A nanobody against a KTSC domain-containing protein

Our target comes from a KTSC domain-containing protein of Haladaptatus pallidirubidus: MPNQQPISALESTPDEIRVNLGEWVRVQSSNIHRVSYSKFDQVLAIEFHGGREYWYRGVPESIWEGLLAASSKGGYHHQNIKWDFPYVQVRGP

The binder is a nanobody, and it starts with this sequence: QVQLVESGGALVQPGGSLRLSCAASGFISRGALLRWYRQAPGKEREWVAGMNLDDGETSYEDSVKGRFTISRDDARNTVYLQMNSLKPEDTAVYYCNVYDYGQYWGQGTQVTVSS

Computed backbone of the complex, before any changes:
């Protein structure tokens, strides 16, 4: 998998994000294994099958509730989350 | 404080190409979204393309797919929008946007496609 670096000269000091995620919820999805949310920090965590885990920040609780309610979790993620919120991969290959 | 400066806008003929630049200064967190928008006269500003700055994944609005490409030059702290096969309907002011903890906008650069 190609590894692209962030624009390095724009980042003067790494931010450490200290987040207390809520209980993980296992979901029925072909690609998403489980999800968690921190209302206080507005962080949505998604772990995909295979172990990759991404954190999305600035995510309102309404987006979290919509994800839990969606009939297609992967579709909801693509339409409402992936391109609307900053994200980083925190775990996985 | 993030500051963004677009450049590269010009008058070109239909079928031509341009490369827009977005030079950034200040701190941008890993995983911020860099986005290009455009606004034609009398119309709402519309999203054109985006890139996640952590993994470099990109997405494009349907009418520009295959014609526009985002790339970046980490050494120059700059993101580019390569625009090929330009059409009159691509005429607009093009804006660079960064979504990090807040949103930051450049001043815009004018692209005019006219015979």
């Amino acid at each position: 998998m190609p590894n692209q670096q962030p624009i390095s000269a724009l980042e003067s000091t790494p931010d450490e994000i200290r987040v207390n995620l809520g209980e993980w919820v296992r979901v029925q999805s072909s690609n998403i294994h489980r999800v968690s949310y921190s209302k206080f920090d507005q962080v949505l965590a998604i772990e995909f099958h295979g172990g990759r885990e991404y954190w999305y920040r600035g995510v309102p609780e309404s987006i979290w509730e919509g994800l839990l309610a969606a009939s297609s979790k992967g579709g909801y993620h693509h339409q409402n989350i992936k391109w609307d919120f900053p994200y980083v991969q925190v775990r996985g290959p | 404080q993030v500051q963004l400066v677009e450049s590269g806008g010009a008058l070109v003929q239909p079928g031509g190409s341009l490369r827009l630049s977005c030079a950034a200064s200040g701190f941008i967190s890993r995983g911020a979204l860099l986005r290009w928008y455009r606004q034609a006269p009398g119309k709402e500003r519309e999203w054109v393309a985006g890139m996640n700055l952590d993994d470099g994944e990109t997405s494009y609005e349907d009418s520009v797919k295959g014609r526009f490409t985002i790339s970046r030059d980490d050494a120059r702290n700059t993101v580019y929008l390569q625009m090929n096969s330009l059409k009159p309907e691509d005429t607009a002011v093009y804006y660079c946007n960064v979504y990090d903890y807040g949103q930051y906008w450049g001043q815009g650069t004018q692209v005019t496609v006219s015979s």

Residues are numbered sequentially along each chain, with no antibody scheme. The site centres on a target loop, Lys82 to Pro86, and two strand residues, Tyr87 and Arg57. At the start, the nanobody's CDR1 lies against the target's Phe85, Tyr87 and Val88, CDR2 covers Lys82, Trp83 and Tyr87, and CDR3 reaches Pro86 and Arg57.

Every structure and outcome here is computed, and none has been measured. We compare each design with the reference, the best so far, which is initially the starting nanobody. All substitutions are in the binder.

Asp55Pro is likely a major setback. In CDR2, Asp55 rests against the target's Tyr87 and hydrogen-bonds to it. Proline cannot make that side-chain bond and restricts the backbone. Either could matter, but the variant cannot be placed reliably on the target.

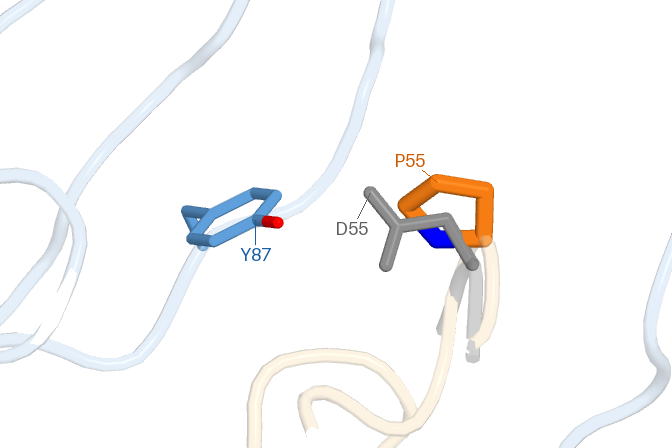
Asp55Pro is overlaid on the earlier pose, with the old side chain in gray, the new one in orange and target Tyr87 in blue. Throughout, dashed lines are the polar contacts of just the one model drawn; a bond that most other predictions lack is treated as absent in the text.

Scoring Tyr101Ser against the target places it about level with the reference, which we keep. This CDR3 tyrosine lies against the target's Arg57, which the smaller serine only grazes. Meanwhile, the binder's Tyr99 gains contact with target Phe85, perhaps offsetting the loss.

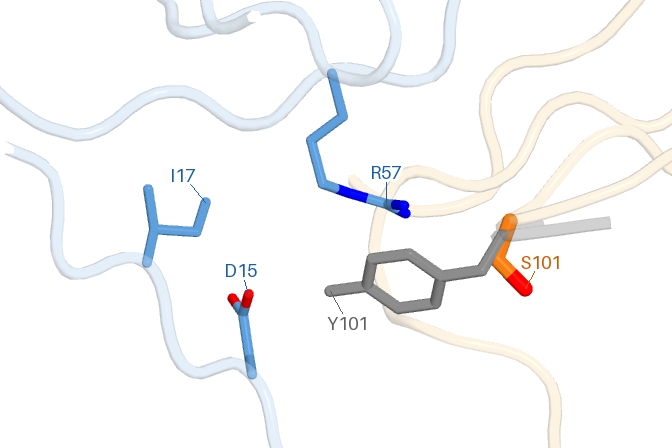
Tyr101Ser is shown with target Asp15, Ile17 and Arg57.

The Leu33Phe substitution is predicted to weaken affinity. Leu33, in CDR1, sits against the target's Phe85. A rigid aromatic ring may be too bulky for that space, although there is no dependable pose in which to check.

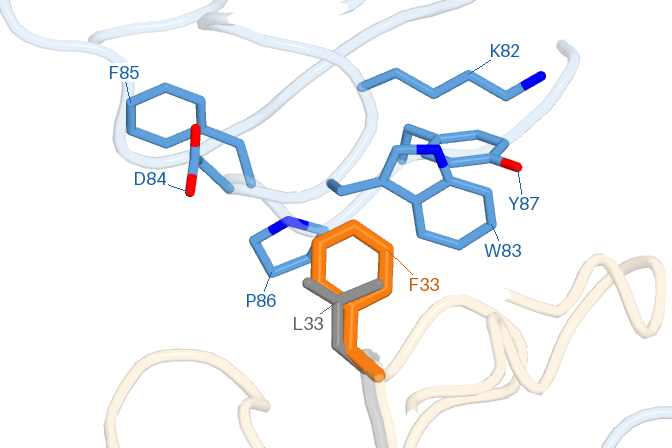
Leu33Phe is overlaid on the earlier pose beside target Lys82 through Tyr87.

Glu57Met is likely a wash, and we leave it behind. The binder's Glu57, in CDR2, forms a salt bridge with target Lys82 and leans on Trp83. Methionine keeps only the tryptophan contact, and the binder's Asp54 loses its hydrogen bond to the backbone of target Gln89. Those polar contacts may add little here, or methionine's nonpolar surface may compensate.

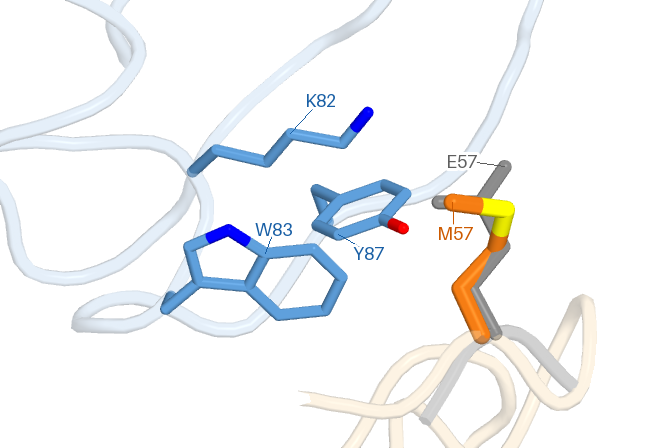
Glu57Met is shown with target Lys82, Trp83 and Tyr87.

The prediction for Asn52Leu places it above the reference. In CDR2, Asn52 touches target Tyr87 and hydrogen-bonds to its backbone, whereas leucine settles against Lys82 and Trp83 as the pose shifts. The binder's Asp54 leaves target Val88 and Gln89 and takes over from Asp55 in hydrogen-bonding to Tyr87. Leucine plausibly suits the tryptophan ring and the hydrocarbon stem of the lysine. We carry it forward in the new reference.

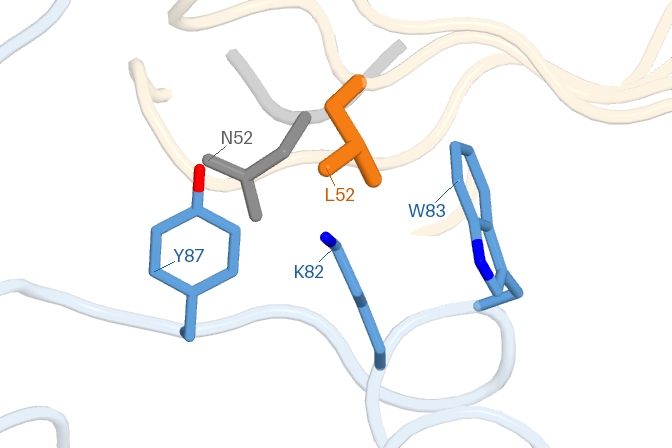
Asn52Leu is shown with target Lys82, Trp83 and Tyr87.

The Gly31Phe substitution is expected to compromise affinity severely. Gly31, in CDR1, makes a main-chain hydrogen bond with the backbone of target Tyr87. The variant finds no convincing placement, which suggests that a large side chain prevents this close approach or disturbs a loop shape that glycine allows.

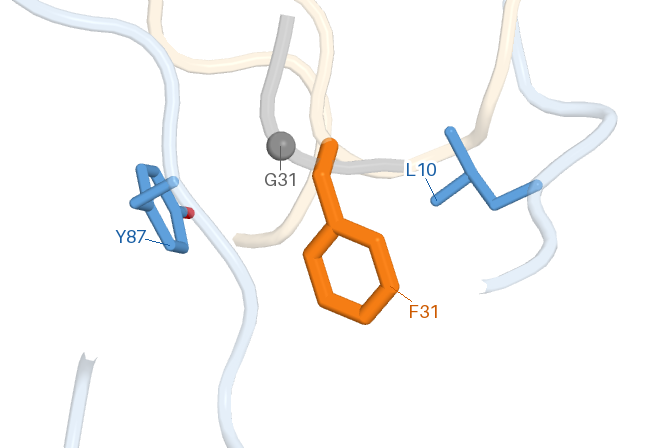
Gly31Phe is overlaid on the earlier pose beside target Leu10 and Tyr87.

Ser29Ala is likely a setback. This CDR1 serine only brushes the target's Ala9, Leu10, Glu11 and Arg57. Alanine makes no lasting contact, although the binder's Tyr99 picks up target Phe85. The hydroxyl might help shape the loop, but such light contacts do not settle the cause.

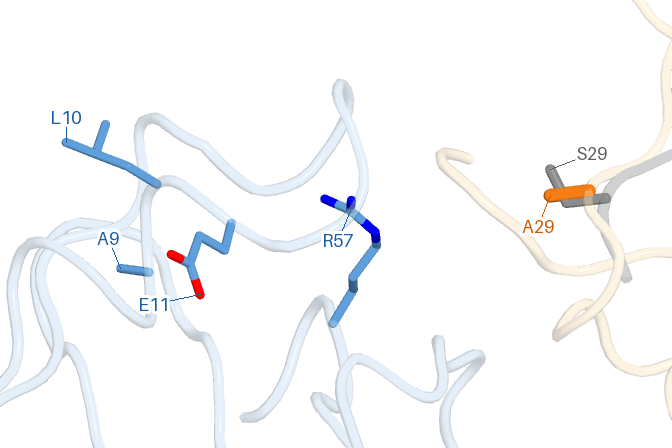
Ser29Ala is shown with target Ala9, Leu10, Glu11 and Arg57.

Scoring Asp100Tyr puts it far below the reference. Asp100, in CDR3, forms a salt bridge with the target's Arg57. Tyrosine removes the negative charge and adds a large ring, and the binder's position becomes uncertain. This design alone cannot separate charge from size.

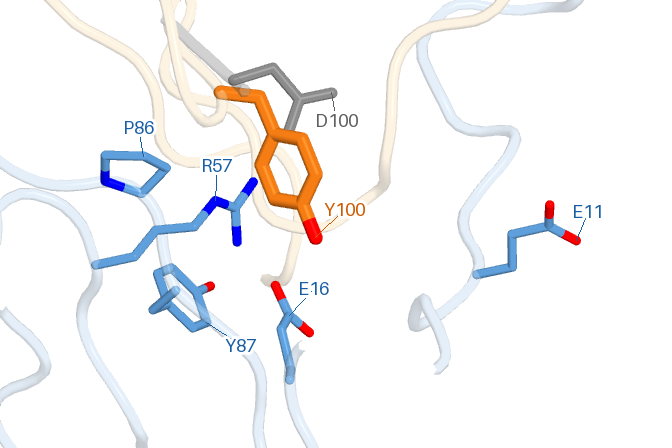
Asp100Tyr is overlaid on the earlier pose beside target Glu11, Glu16, Arg57, Pro86 and Tyr87.

The Gly26Glu substitution lowers predicted affinity. Neither residue at this CDR1 position touches the target consistently, yet the pose shifts and the binder's Tyr101 meets target Asp15. Direct contacts do not explain the result, though the loop may depend on glycine's flexibility.

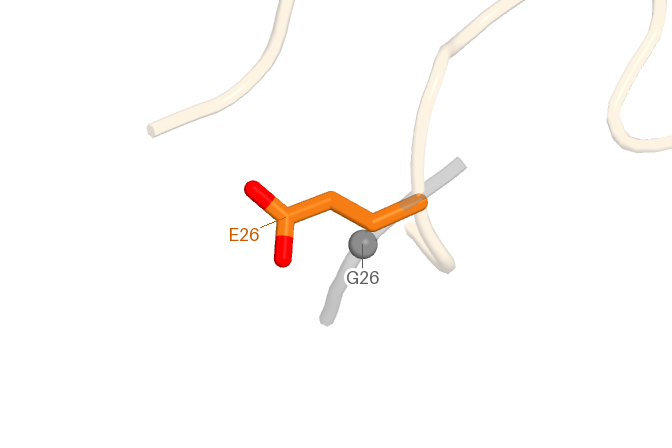
Gly26Glu is shown with no target residue near enough to draw.

Ile28Ser is likely a large step backward. Ile28, also in CDR1, just skims the target's Ile7, Ala9 and Leu10, and with serine no trustworthy pose emerges. So large a loss from such faint contact suggests that the hydrophobic side chain may also support its own loop.

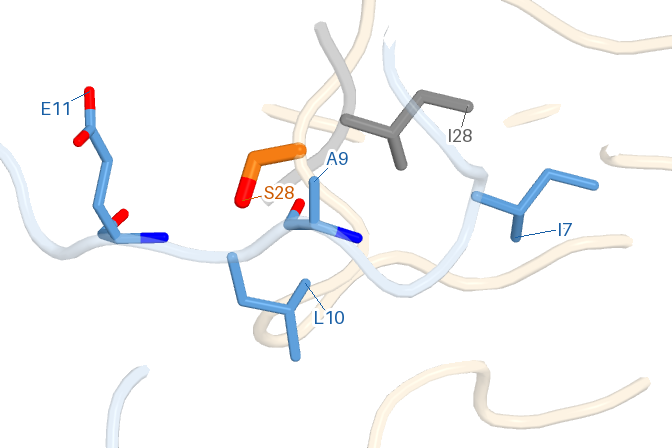
Ile28Ser is overlaid on the earlier pose beside target Ile7, Ala9, Leu10 and Glu11.

The calculation ranks Tyr101His far below the reference. In the current reference, Tyr101 lies against the target's Thr13, Glu16 and Arg57 and hydrogen-bonds to Glu16. Histidine is shorter and lacks the hydroxyl, and this variant cannot be positioned with confidence. Serine was tolerated before Asn52Leu, so the tyrosine may matter more in the shifted pose.

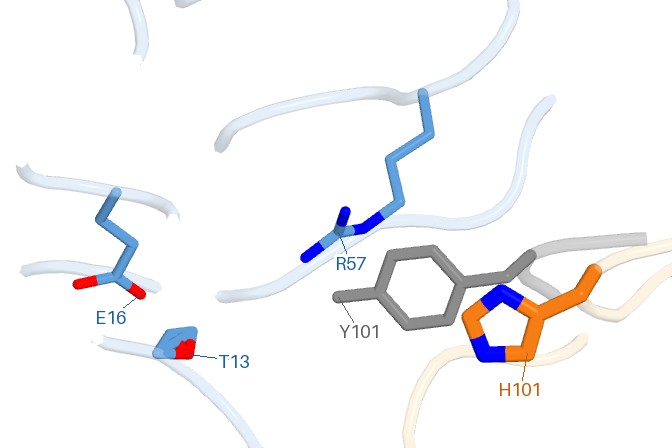
Tyr101His is shown with target Thr13, Glu16 and Arg57.

The Arg35Lys substitution is predicted to boost affinity. Arg35, in CDR1, makes only glancing contact with the target's Trp83 and Asp84. Lysine hydrogen-bonds to the Trp83 backbone and forms a salt bridge with Asp84, while the pose adjusts and the binder's Asp54 closes against target Tyr87. The charge is unchanged, so lysine's compact tip probably fits this loop better. The reference now carries Asn52Leu/Arg35Lys.

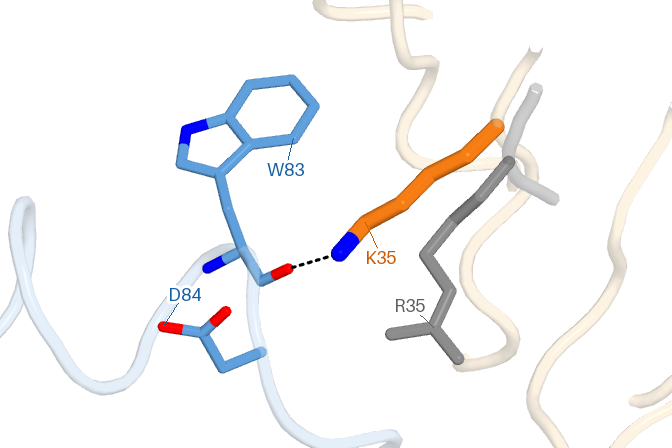
Arg35Lys is shown with target Trp83 and Asp84.

Tyr99Arg is likely a loss. In CDR3, Tyr99 rests on the target's Asp84 and Pro86. Arginine hydrogen-bonds to the Asp84 backbone and lies along Phe85 and Pro86, so the contacts offer no obvious explanation. An aromatic ring may suit the proline better than a flexible, charged chain does.

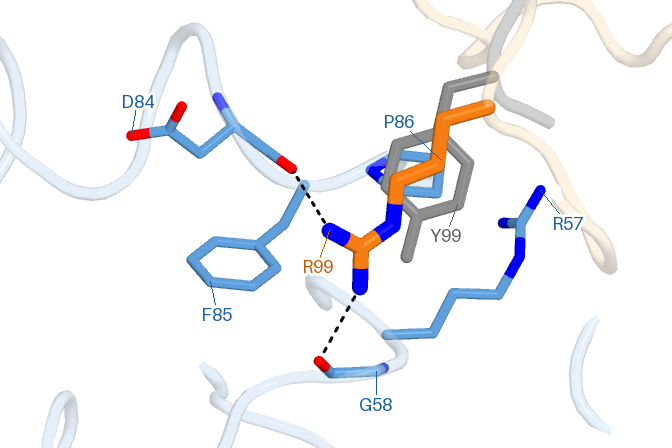
Tyr99Arg is shown with target Arg57, Gly58, Asp84, Phe85 and Pro86.

Scoring Asp100Asn places it far below the reference. Asparagine is nearly the size of aspartate but cannot form the salt bridge with target Arg57, and the complex has no reliable arrangement. Together with the tyrosine result, this points to a need for the charge.

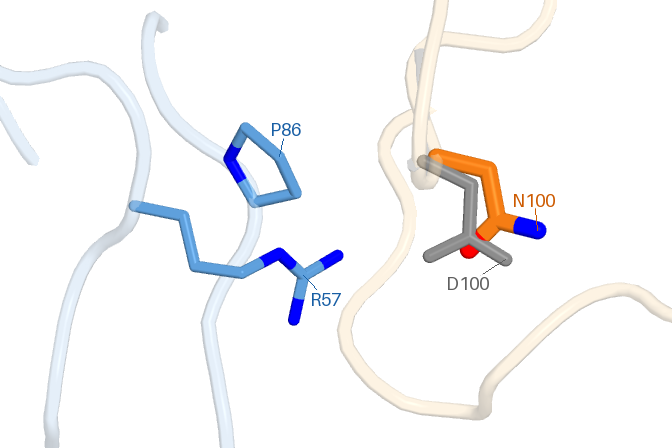
Asp100Asn is overlaid on the earlier pose beside target Arg57 and Pro86.

The Tyr101Leu substitution is expected to reduce affinity. Where tyrosine lies against the target's Arg57, leucine hardly reaches it, and the pose moves. A flat ring pairs well with arginine's flat charged group, but histidine also fared poorly, so designs carrying Leu52 seem to prefer tyrosine's particular length and chemistry.

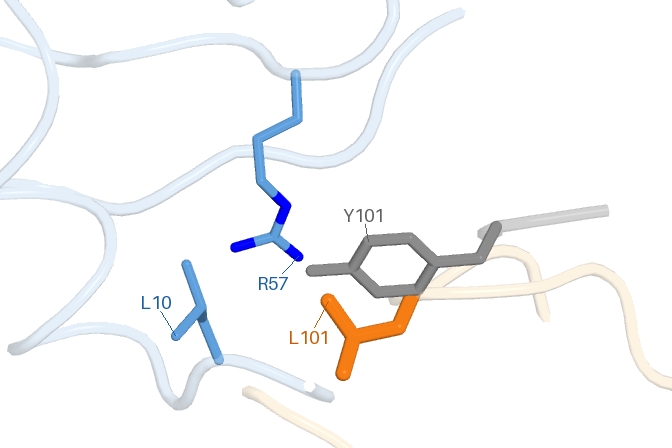
Tyr101Leu is shown with target Leu10 and Arg57.

Ser59Arg is likely an improvement. Both residues at this CDR2 position contact the target's Trp83, and although the pose shifts, no new partner appears. Arginine may cover more of the ring or add a cation–π attraction, but that is an inference. The reference becomes Asn52Leu/Arg35Lys/Ser59Arg.

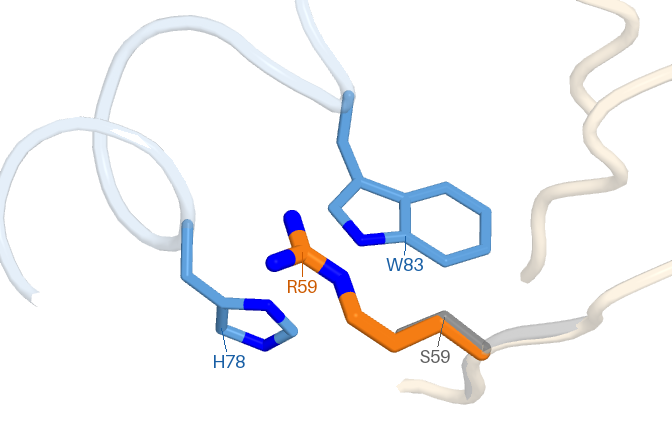
Ser59Arg is shown with target His78 and Trp83, with the old binder overlaid on the new pose.

The Asp54Thr substitution weakens modelled affinity. Asp54, in CDR2, both hydrogen-bonds to the target's Tyr87 and nestles against it. Threonine keeps the bond but loses the packing, so its branched shape, or the missing charge, may be responsible.

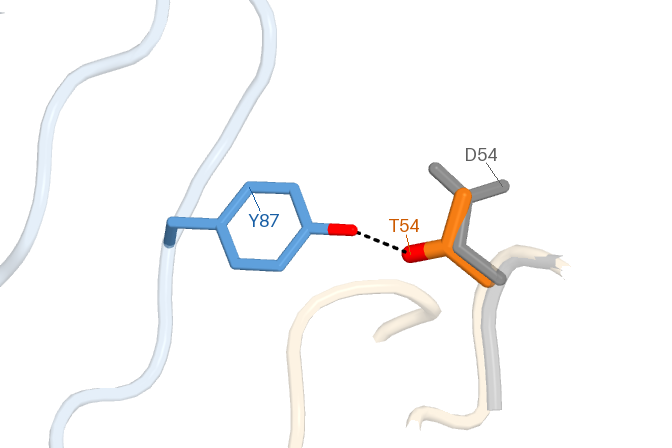
Asp54Thr is shown with target Tyr87.

Scored again, now alongside Arg59, Asp100Asn falls far below the reference. This time we have a pose to inspect, and it has shifted. The salt bridge with target Arg57 gives way to a hydrogen bond from the binder's backbone, and the binder's Phe27 gains contact with target Glu11. Neither appears to make up for the charge pair.

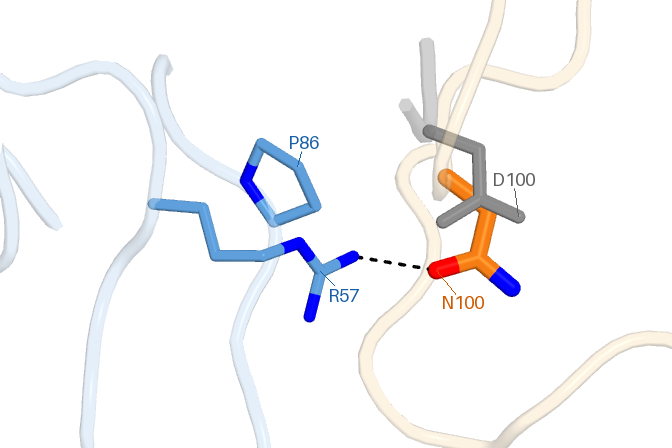
Asp100Asn is shown with target Arg57 and Pro86.

The best design overall carries Arg35Lys/Asn52Leu/Ser59Arg: QVQLVESGGALVQPGGSLRLSCAASGFISRGALLKWYRQAPGKEREWVAGMLLDDGETRYEDSVKGRFTISRDDARNTVYLQMNSLKPEDTAVYYCNVYDYGQYWGQGTQVTVSS

It is predicted to be far better than the starting nanobody, with moderate confidence in the modelled interface.

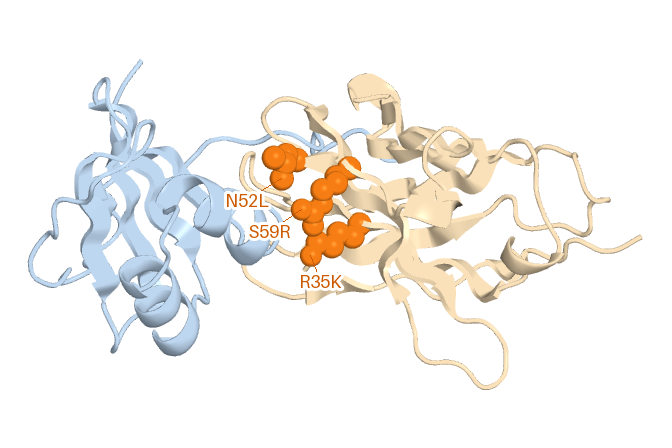
The final complex shows the target in pale blue and the binder in pale orange, with side chains changed from the start as orange spheres.

So what does this target want from a binder? Around its Lys82 and Trp83, the predictions favor a hydrophobic leucine at binder position 52, an arginine at 59 against the tryptophan, and a lysine at 35. That lysine retains its hydrogen bond to the Trp83 backbone in the final model, though not its salt bridge with Asp84. The binder's Glu57 sits here too, but methionine was tolerated in the starting design.

At the target's Arg57, the predictions strongly favor a negatively charged aspartate at binder position 100, with tyrosine at 101 once Leu52 is present. Along target Phe85 to Tyr87, they favor leucine at binder position 33, tyrosine at 99, aspartate at 54, and glycine at 31, where the two backbones meet.

They argue against neutralizing the binder's Asp100, placing phenylalanine at 31 or 33, or putting proline at 55. They also favor keeping its Gly26, Ile28 and Ser29, since a residue can make little contact with the target and still be costly to change.